The target was a DUF3168 domain-containing protein from Nocardioides simplex.

Target sequence: MSDIATLVAFLTGDPLVRVYELNKVPERPEHPYVVLSLSHAAPGPATSDGHKSTPKRIVARAFARTADGLEEVCAALDGRLNGRALPLPDSPVAEFEMSTDVDRDAATTGVLGSLMTYKF

Starting minibinder sequence: SHPMKREITRLLRLIEEAGRGLPQYRERVEKFRILYEAAMKSNNARLFSQLIDDFRRFYEFLEANQ

None of these binders was made or assayed, so every structure and binding effect is a prediction.

The first mutant combined I34L and L35Y in the binder's second helix. I34 had rested against the target's M1 and A9, and L35 against its A9, F10 and P87. The result was a large predicted loss relative to the starting design. The mutant could not be placed reliably on the target, so there were no new contacts to examine. Tyrosine may have been too bulky and polar for that nonpolar patch, or leucine's different branching may have spoiled the fit at position 34.

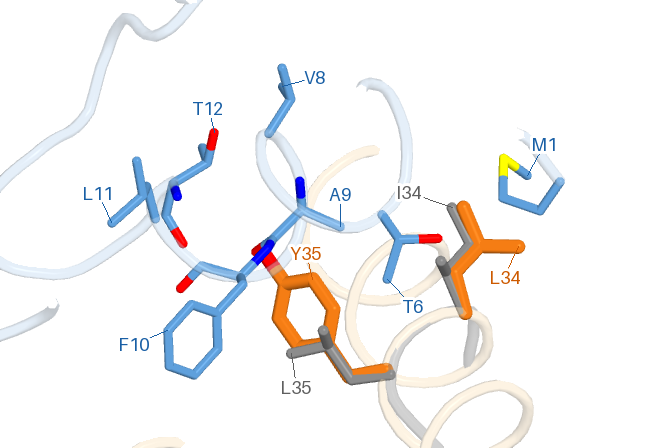
I34L and L35Y laid onto the earlier design's pose near target M1, A9 and F10, with old side chains in gray, new ones in orange and target residues in blue. Throughout, dashed lines are the polar contacts of just the one model drawn; some don't hold up in repeat predictions, and the text doesn't count them.

N44Y and R46Q were tried next, again on the starting design. N44, in a binder loop, had touched target S91, while R46, in the third helix, had lain against target A85 and hydrogen-bonded to the backbone of target G83. This pair gave a predicted loss and left the binding arrangement uncertain. One possibility was that the loop had too little room for an aromatic ring, though neither substitution was tried alone.

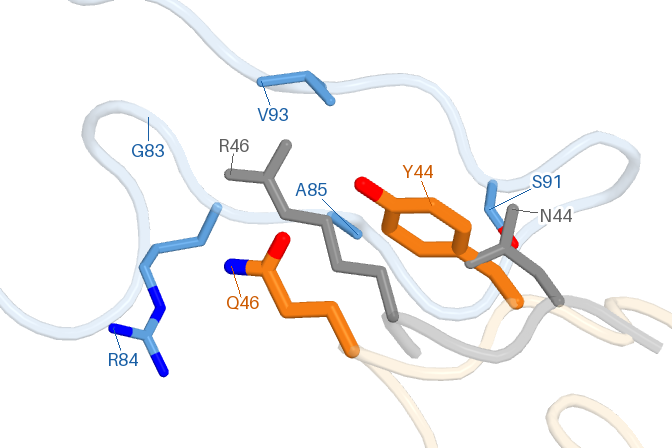
N44Y and R46Q beside target G83, A85 and S91.

Another mutant paired K31R in the second helix with L47F in the third. K31 had contacted target A9 and T12, forming a hydrogen bond to the latter, and L47 had sat along target A85, L86 and P87. A large predicted loss followed, with no dependable model of the complex. Arginine keeps lysine's charge and phenylalanine keeps leucine's nonpolar character, so their greater bulk was a plausible cause.

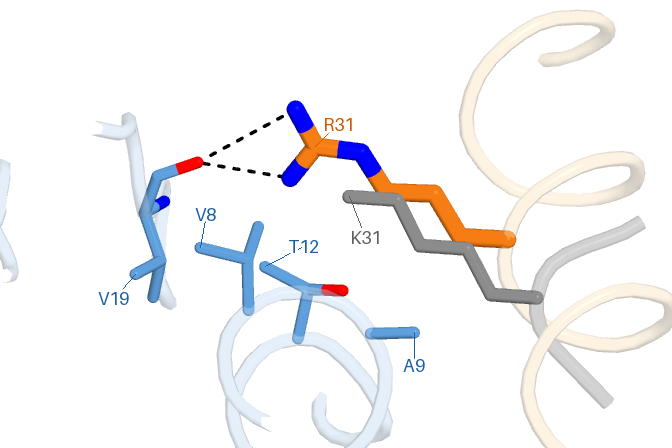
K31R near target V8, A9 and T12.

L47F was then combined with D54N, also in the third helix. L47 had met the target's stretch from A85 to P87, and D54 had formed a salt bridge with target R80. The predicted loss was again large, and no clear binding mode emerged. Asparagine resembles aspartate in shape but lacks the charge needed for a salt bridge. The ring at position 47 was also suspect, since both mutants carrying it had fared badly.

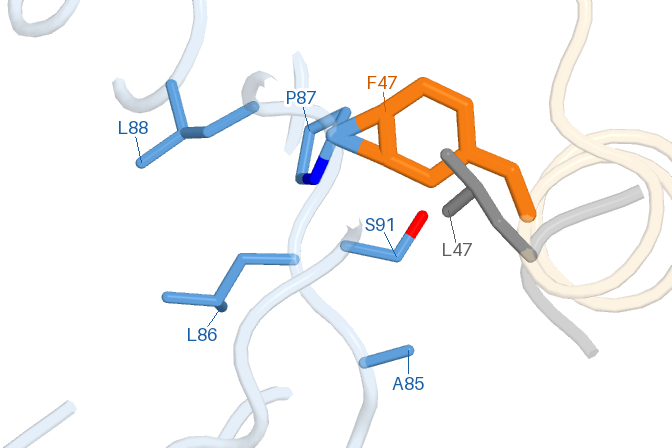
L47F alongside target A85, L86 and P87.

K31I and I34K exchanged a charged and a nonpolar residue along the second helix. K31 had reached target A9 and T12, and I34 had covered target M1 and A9. The exchange produced a predicted loss, so the starting sequence remained the best design so far. The new contacts were unresolved, but isoleucine cannot make lysine's side-chain hydrogen bond, and a charge at position 34 probably suited its nonpolar neighbors poorly.

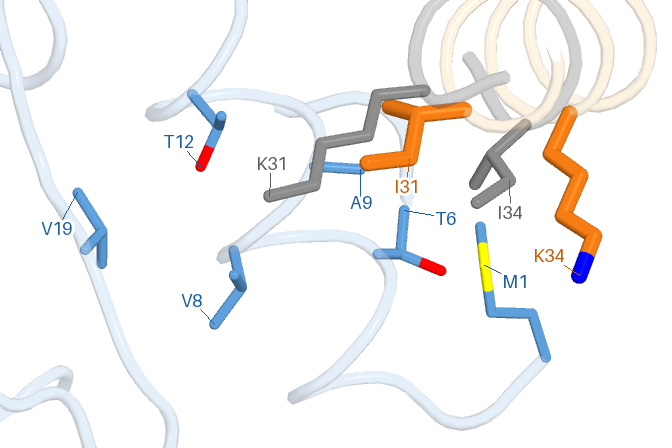
K31I and I34K facing target M1, A9 and T12.

The next mutant carried R28N in the second helix and N44D in the loop. R28 had only grazed target G13 and D14, and N44 had leaned on target S91. Predicted binding was essentially unchanged, and neither substitution was kept. N28 brushed target T12 and P15, D44 still met target S91, and binder R46 lost its hydrogen bond to the backbone of target G83. These parts of the interface appeared to tolerate a shift toward negative charge.

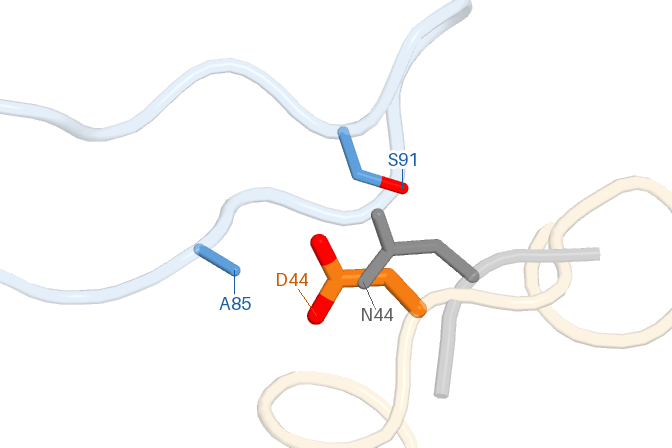
N44D with target A85 and S91.

R46M and L47V altered neighbors in the third helix. R46 had contacted target A85 and the backbone of target G83, while L47 had spanned target A85, L86 and P87. This mutant brought a predicted gain and became the best design so far, carrying both substitutions forward. M46 only skimmed target A85, and V47 retained target A85 and P87 without L86. Binder S42 also lost a hydrogen bond to target S91, and binder Q50 no longer rested on target R84. These thinner contacts did not explain the gain, although removing a positive charge near target R84 or easing crowding at position 47 might have helped.

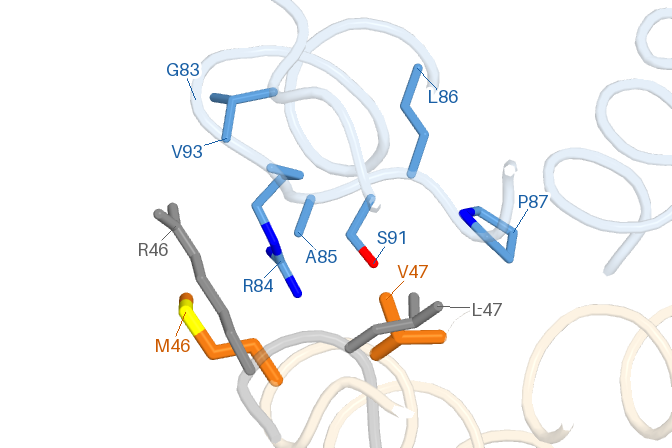
R46M and L47V along the target stretch from G83 to P87.

On this new background, E37M and A38Y were introduced into the second helix. E37 had made no lasting contact with the target, whereas A38 had sat against target P87. The outcome was a large predicted loss, and the binder's placement became uncertain. An alanine that touches its partner often marks a close approach between the proteins, so there may have been no space for tyrosine.

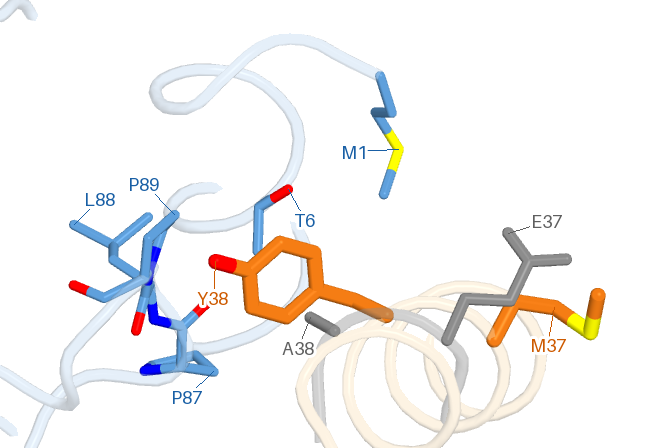
E37M and A38Y near target M1, T6 and P87.

S42E in the loop was paired with Q50Y in the third helix. In the best design so far, S42 lightly touched target L88 and S91, and Q50 lay against target F10. Together the substitutions caused a large predicted loss, leaving no trustworthy contacts to inspect. Aromatic rings can pair well, but only if the geometry permits, and tyrosine may have crowded target F10. The longer, charged glutamate could equally have disturbed the binder's loop.

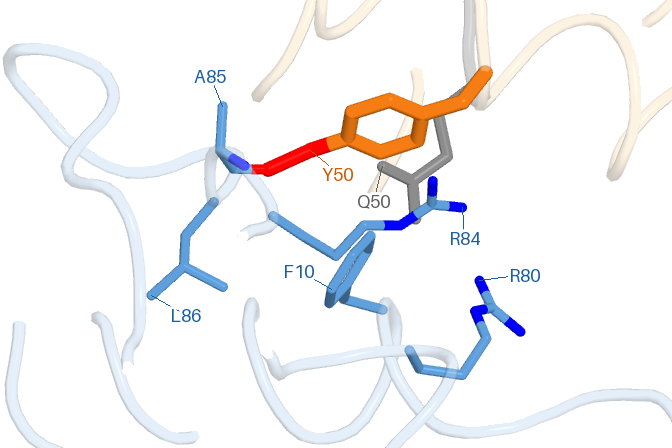
Q50Y among target F10, R80, R84 and A85.

K41E came with V47L, which restored the original leucine. K41, in the second helix, had no persistent target partner, and V47 had touched target A85 and P87. The mutant showed a predicted loss. E41 stayed out of steady contact, L47 regained target L86, and the hydrogen bond from binder S42 to target S91 returned. Added contacts therefore did not guarantee better predicted binding. The result was consistent with a preference for valine at position 47, although the charge reversal at position 41 could also have been responsible.

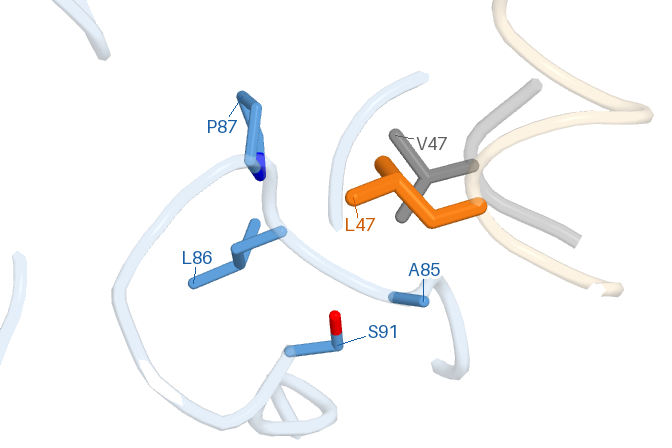
V47L next to target A85, L86, P87 and S91.

A38G and S42G removed two small side chains. A38 had met target P87, and S42 had made glancing contact with target L88 and S91. Here the predicted loss was large, with no well-defined complex. Glycine offers no methyl group to set against the target's proline, and its flexibility may have loosened the second helix and the loop after it.

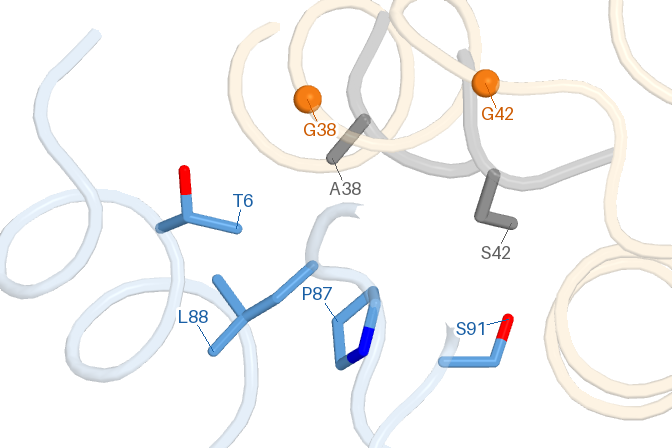
A38G and S42G near target P87, L88 and S91.

I34F and Q50K changed the second and third helices together. I34 had nestled against target M1 and A9, and Q50 against target F10. This mutant suffered a large predicted loss, and its position on the target was unsettled. A rigid ring may have fitted poorly at position 34, while lysine at position 50 could have been repelled by the target's nearby R80 and R84.

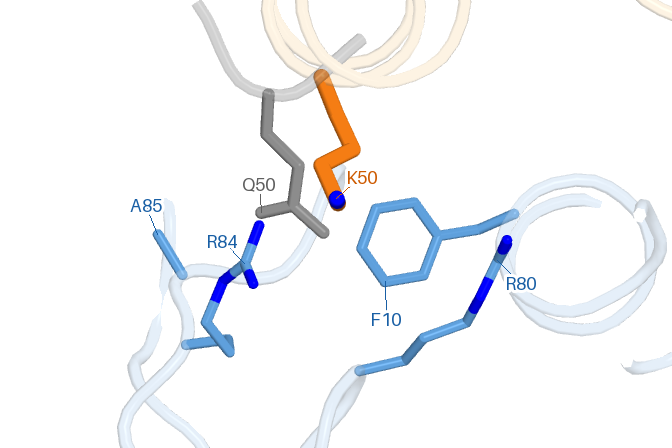
Q50K with target F10, R80 and R84.

E37N was next combined with L51F. E37 had lacked a regular partner on the target, while L51, in the third helix, had pressed against target F10. A large predicted loss resulted, without a reliable bound structure. Because position 51 lay directly in the interface, crowding by the larger ring seemed the likelier cause, but asparagine also favors helices less than glutamate does.

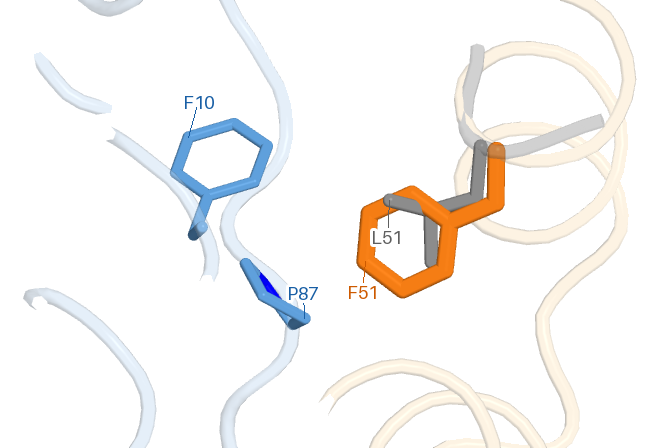
L51F beside target F10 and P87.

I34F was tried again, this time with Q50N, replacing the isoleucine that touched target M1 and A9 and the glutamine that touched target F10. It too gave a large predicted loss and no clear placement. The recurrence cast suspicion on phenylalanine at position 34, but both mutants had also given up Q50. Asparagine, a carbon shorter than glutamine, might simply have failed to reach the target's ring.

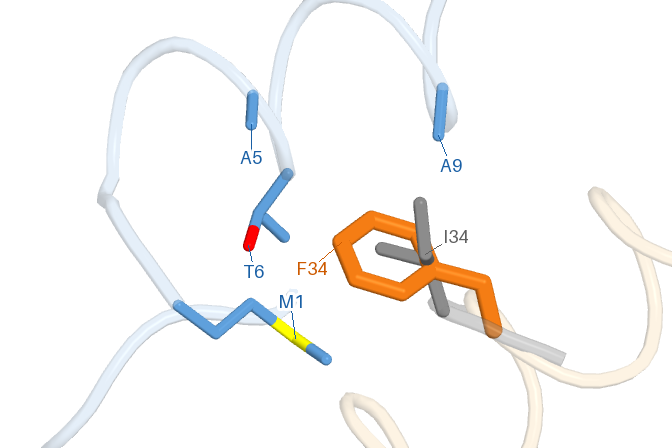
I34F facing target M1, A5, T6 and A9.

Another mutant joined S42P with D54N. S42 had skirted target L88 and S91, and D54 had paired with the positive charge of target R80. The combination led to a large predicted loss, and the new contacts could not be established. Both mutants containing D54N had now done badly, which suggested that the salt bridge mattered, though proline could also have forced the loop into a different shape.

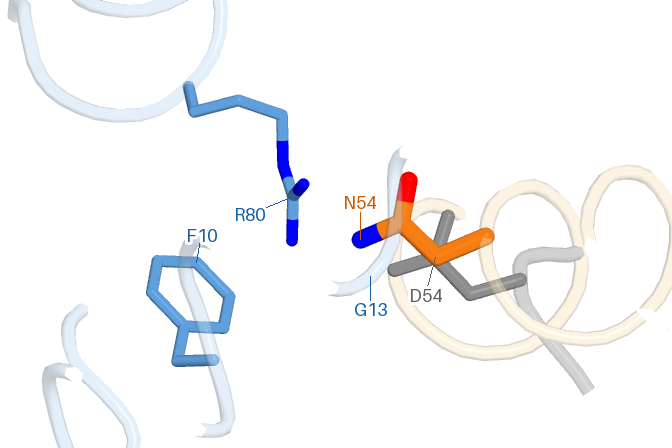
D54N near target F10, G13 and R80.

F48L and S49E changed adjacent residues of the third helix, neither of which had been in sustained contact with the target. The mutant delivered a large predicted gain and became the best design so far, adding both substitutions to R46M and L47V. L48 and E49 likewise made no steady target contact, but binder I34 now reached target T6. Direct contacts at the substituted sites could not account for the gain. Leucine may have let the binder's helices settle together differently, and glutamate may have stabilized the helix or complemented the target's arginines from a distance.

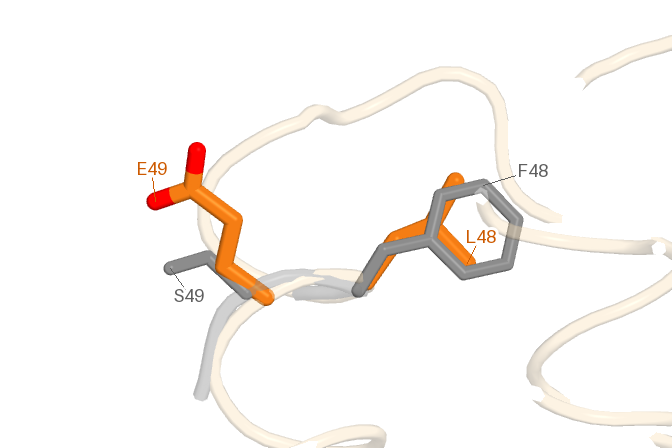
F48L and S49E on the binder, with no target residue close enough to be drawn.

I34R and D54E were then made on that design. I34 had fitted against target M1, T6 and A9, and D54 had maintained its salt bridge to target R80. The pair incurred a large predicted loss, yielded no dependable binding arrangement and was dropped. Arginine, like lysine earlier, probably put a charge into a largely nonpolar site. Glutamate preserved the charge at position 54, but its extra length might have misaligned the salt bridge.

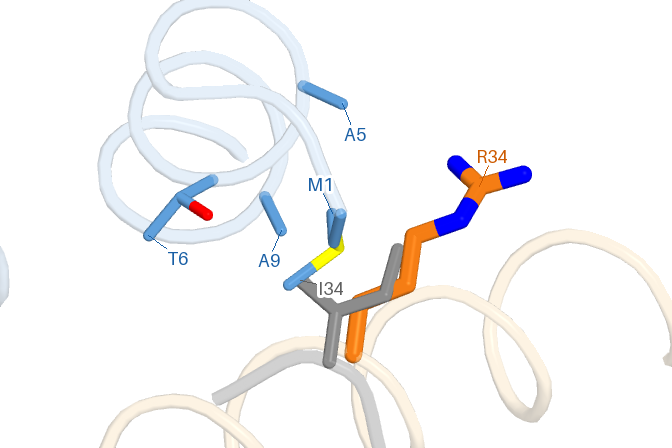
I34R opposite target M1, T6 and A9.

The best design overall carried R46M, L47V, F48L and S49E. It showed a large predicted gain over the starting design, and its interface was modelled with confidence.

Final sequence: SHPMKREITRLLRLIEEAGRGLPQYRERVEKFRILYEAAMKSNNAMVLEQLIDDFRRFYEFLEANQ

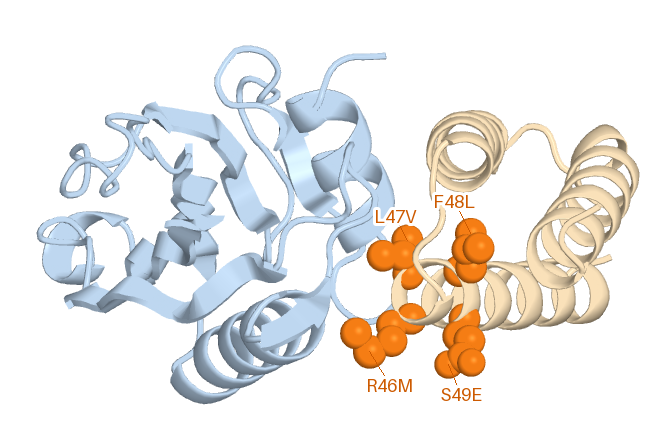
The whole final complex, with the target in pale blue, the binder in pale orange and the side chains changed by R46M, L47V, F48L and S49E as orange spheres.

Against this target, the predictions favored a closely fitted, mostly nonpolar face built from small and medium side chains. On the binder's second helix, K31 lay against target A9 and T12, I34 against target M1, T6 and A9, L35 against target A9 and F10, and the small A38 against target P87. On the third helix, V47 met target A85 and P87, while Q50 and L51 shared target F10. Polar residues completed the interface, with the acidic D54 bridging to target R80 and N44 touching target S91, a role that aspartate also appeared able to fill.

The predictions disfavored mutants that brought aromatic rings into this face, placed a positive charge at binder position 34 or 50, neutralized D54, or put glycine at positions 38 and 42 or proline at 42. They favored methionine with valine at positions 46 and 47, and leucine with glutamate at positions 48 and 49. Because every substitution came with a partner, these preferences were firmer for pairs than for single residues. Overall, they favored preserving the compact contact residues and the salt bridge while adjusting the third helix, including positions that did not themselves touch the target.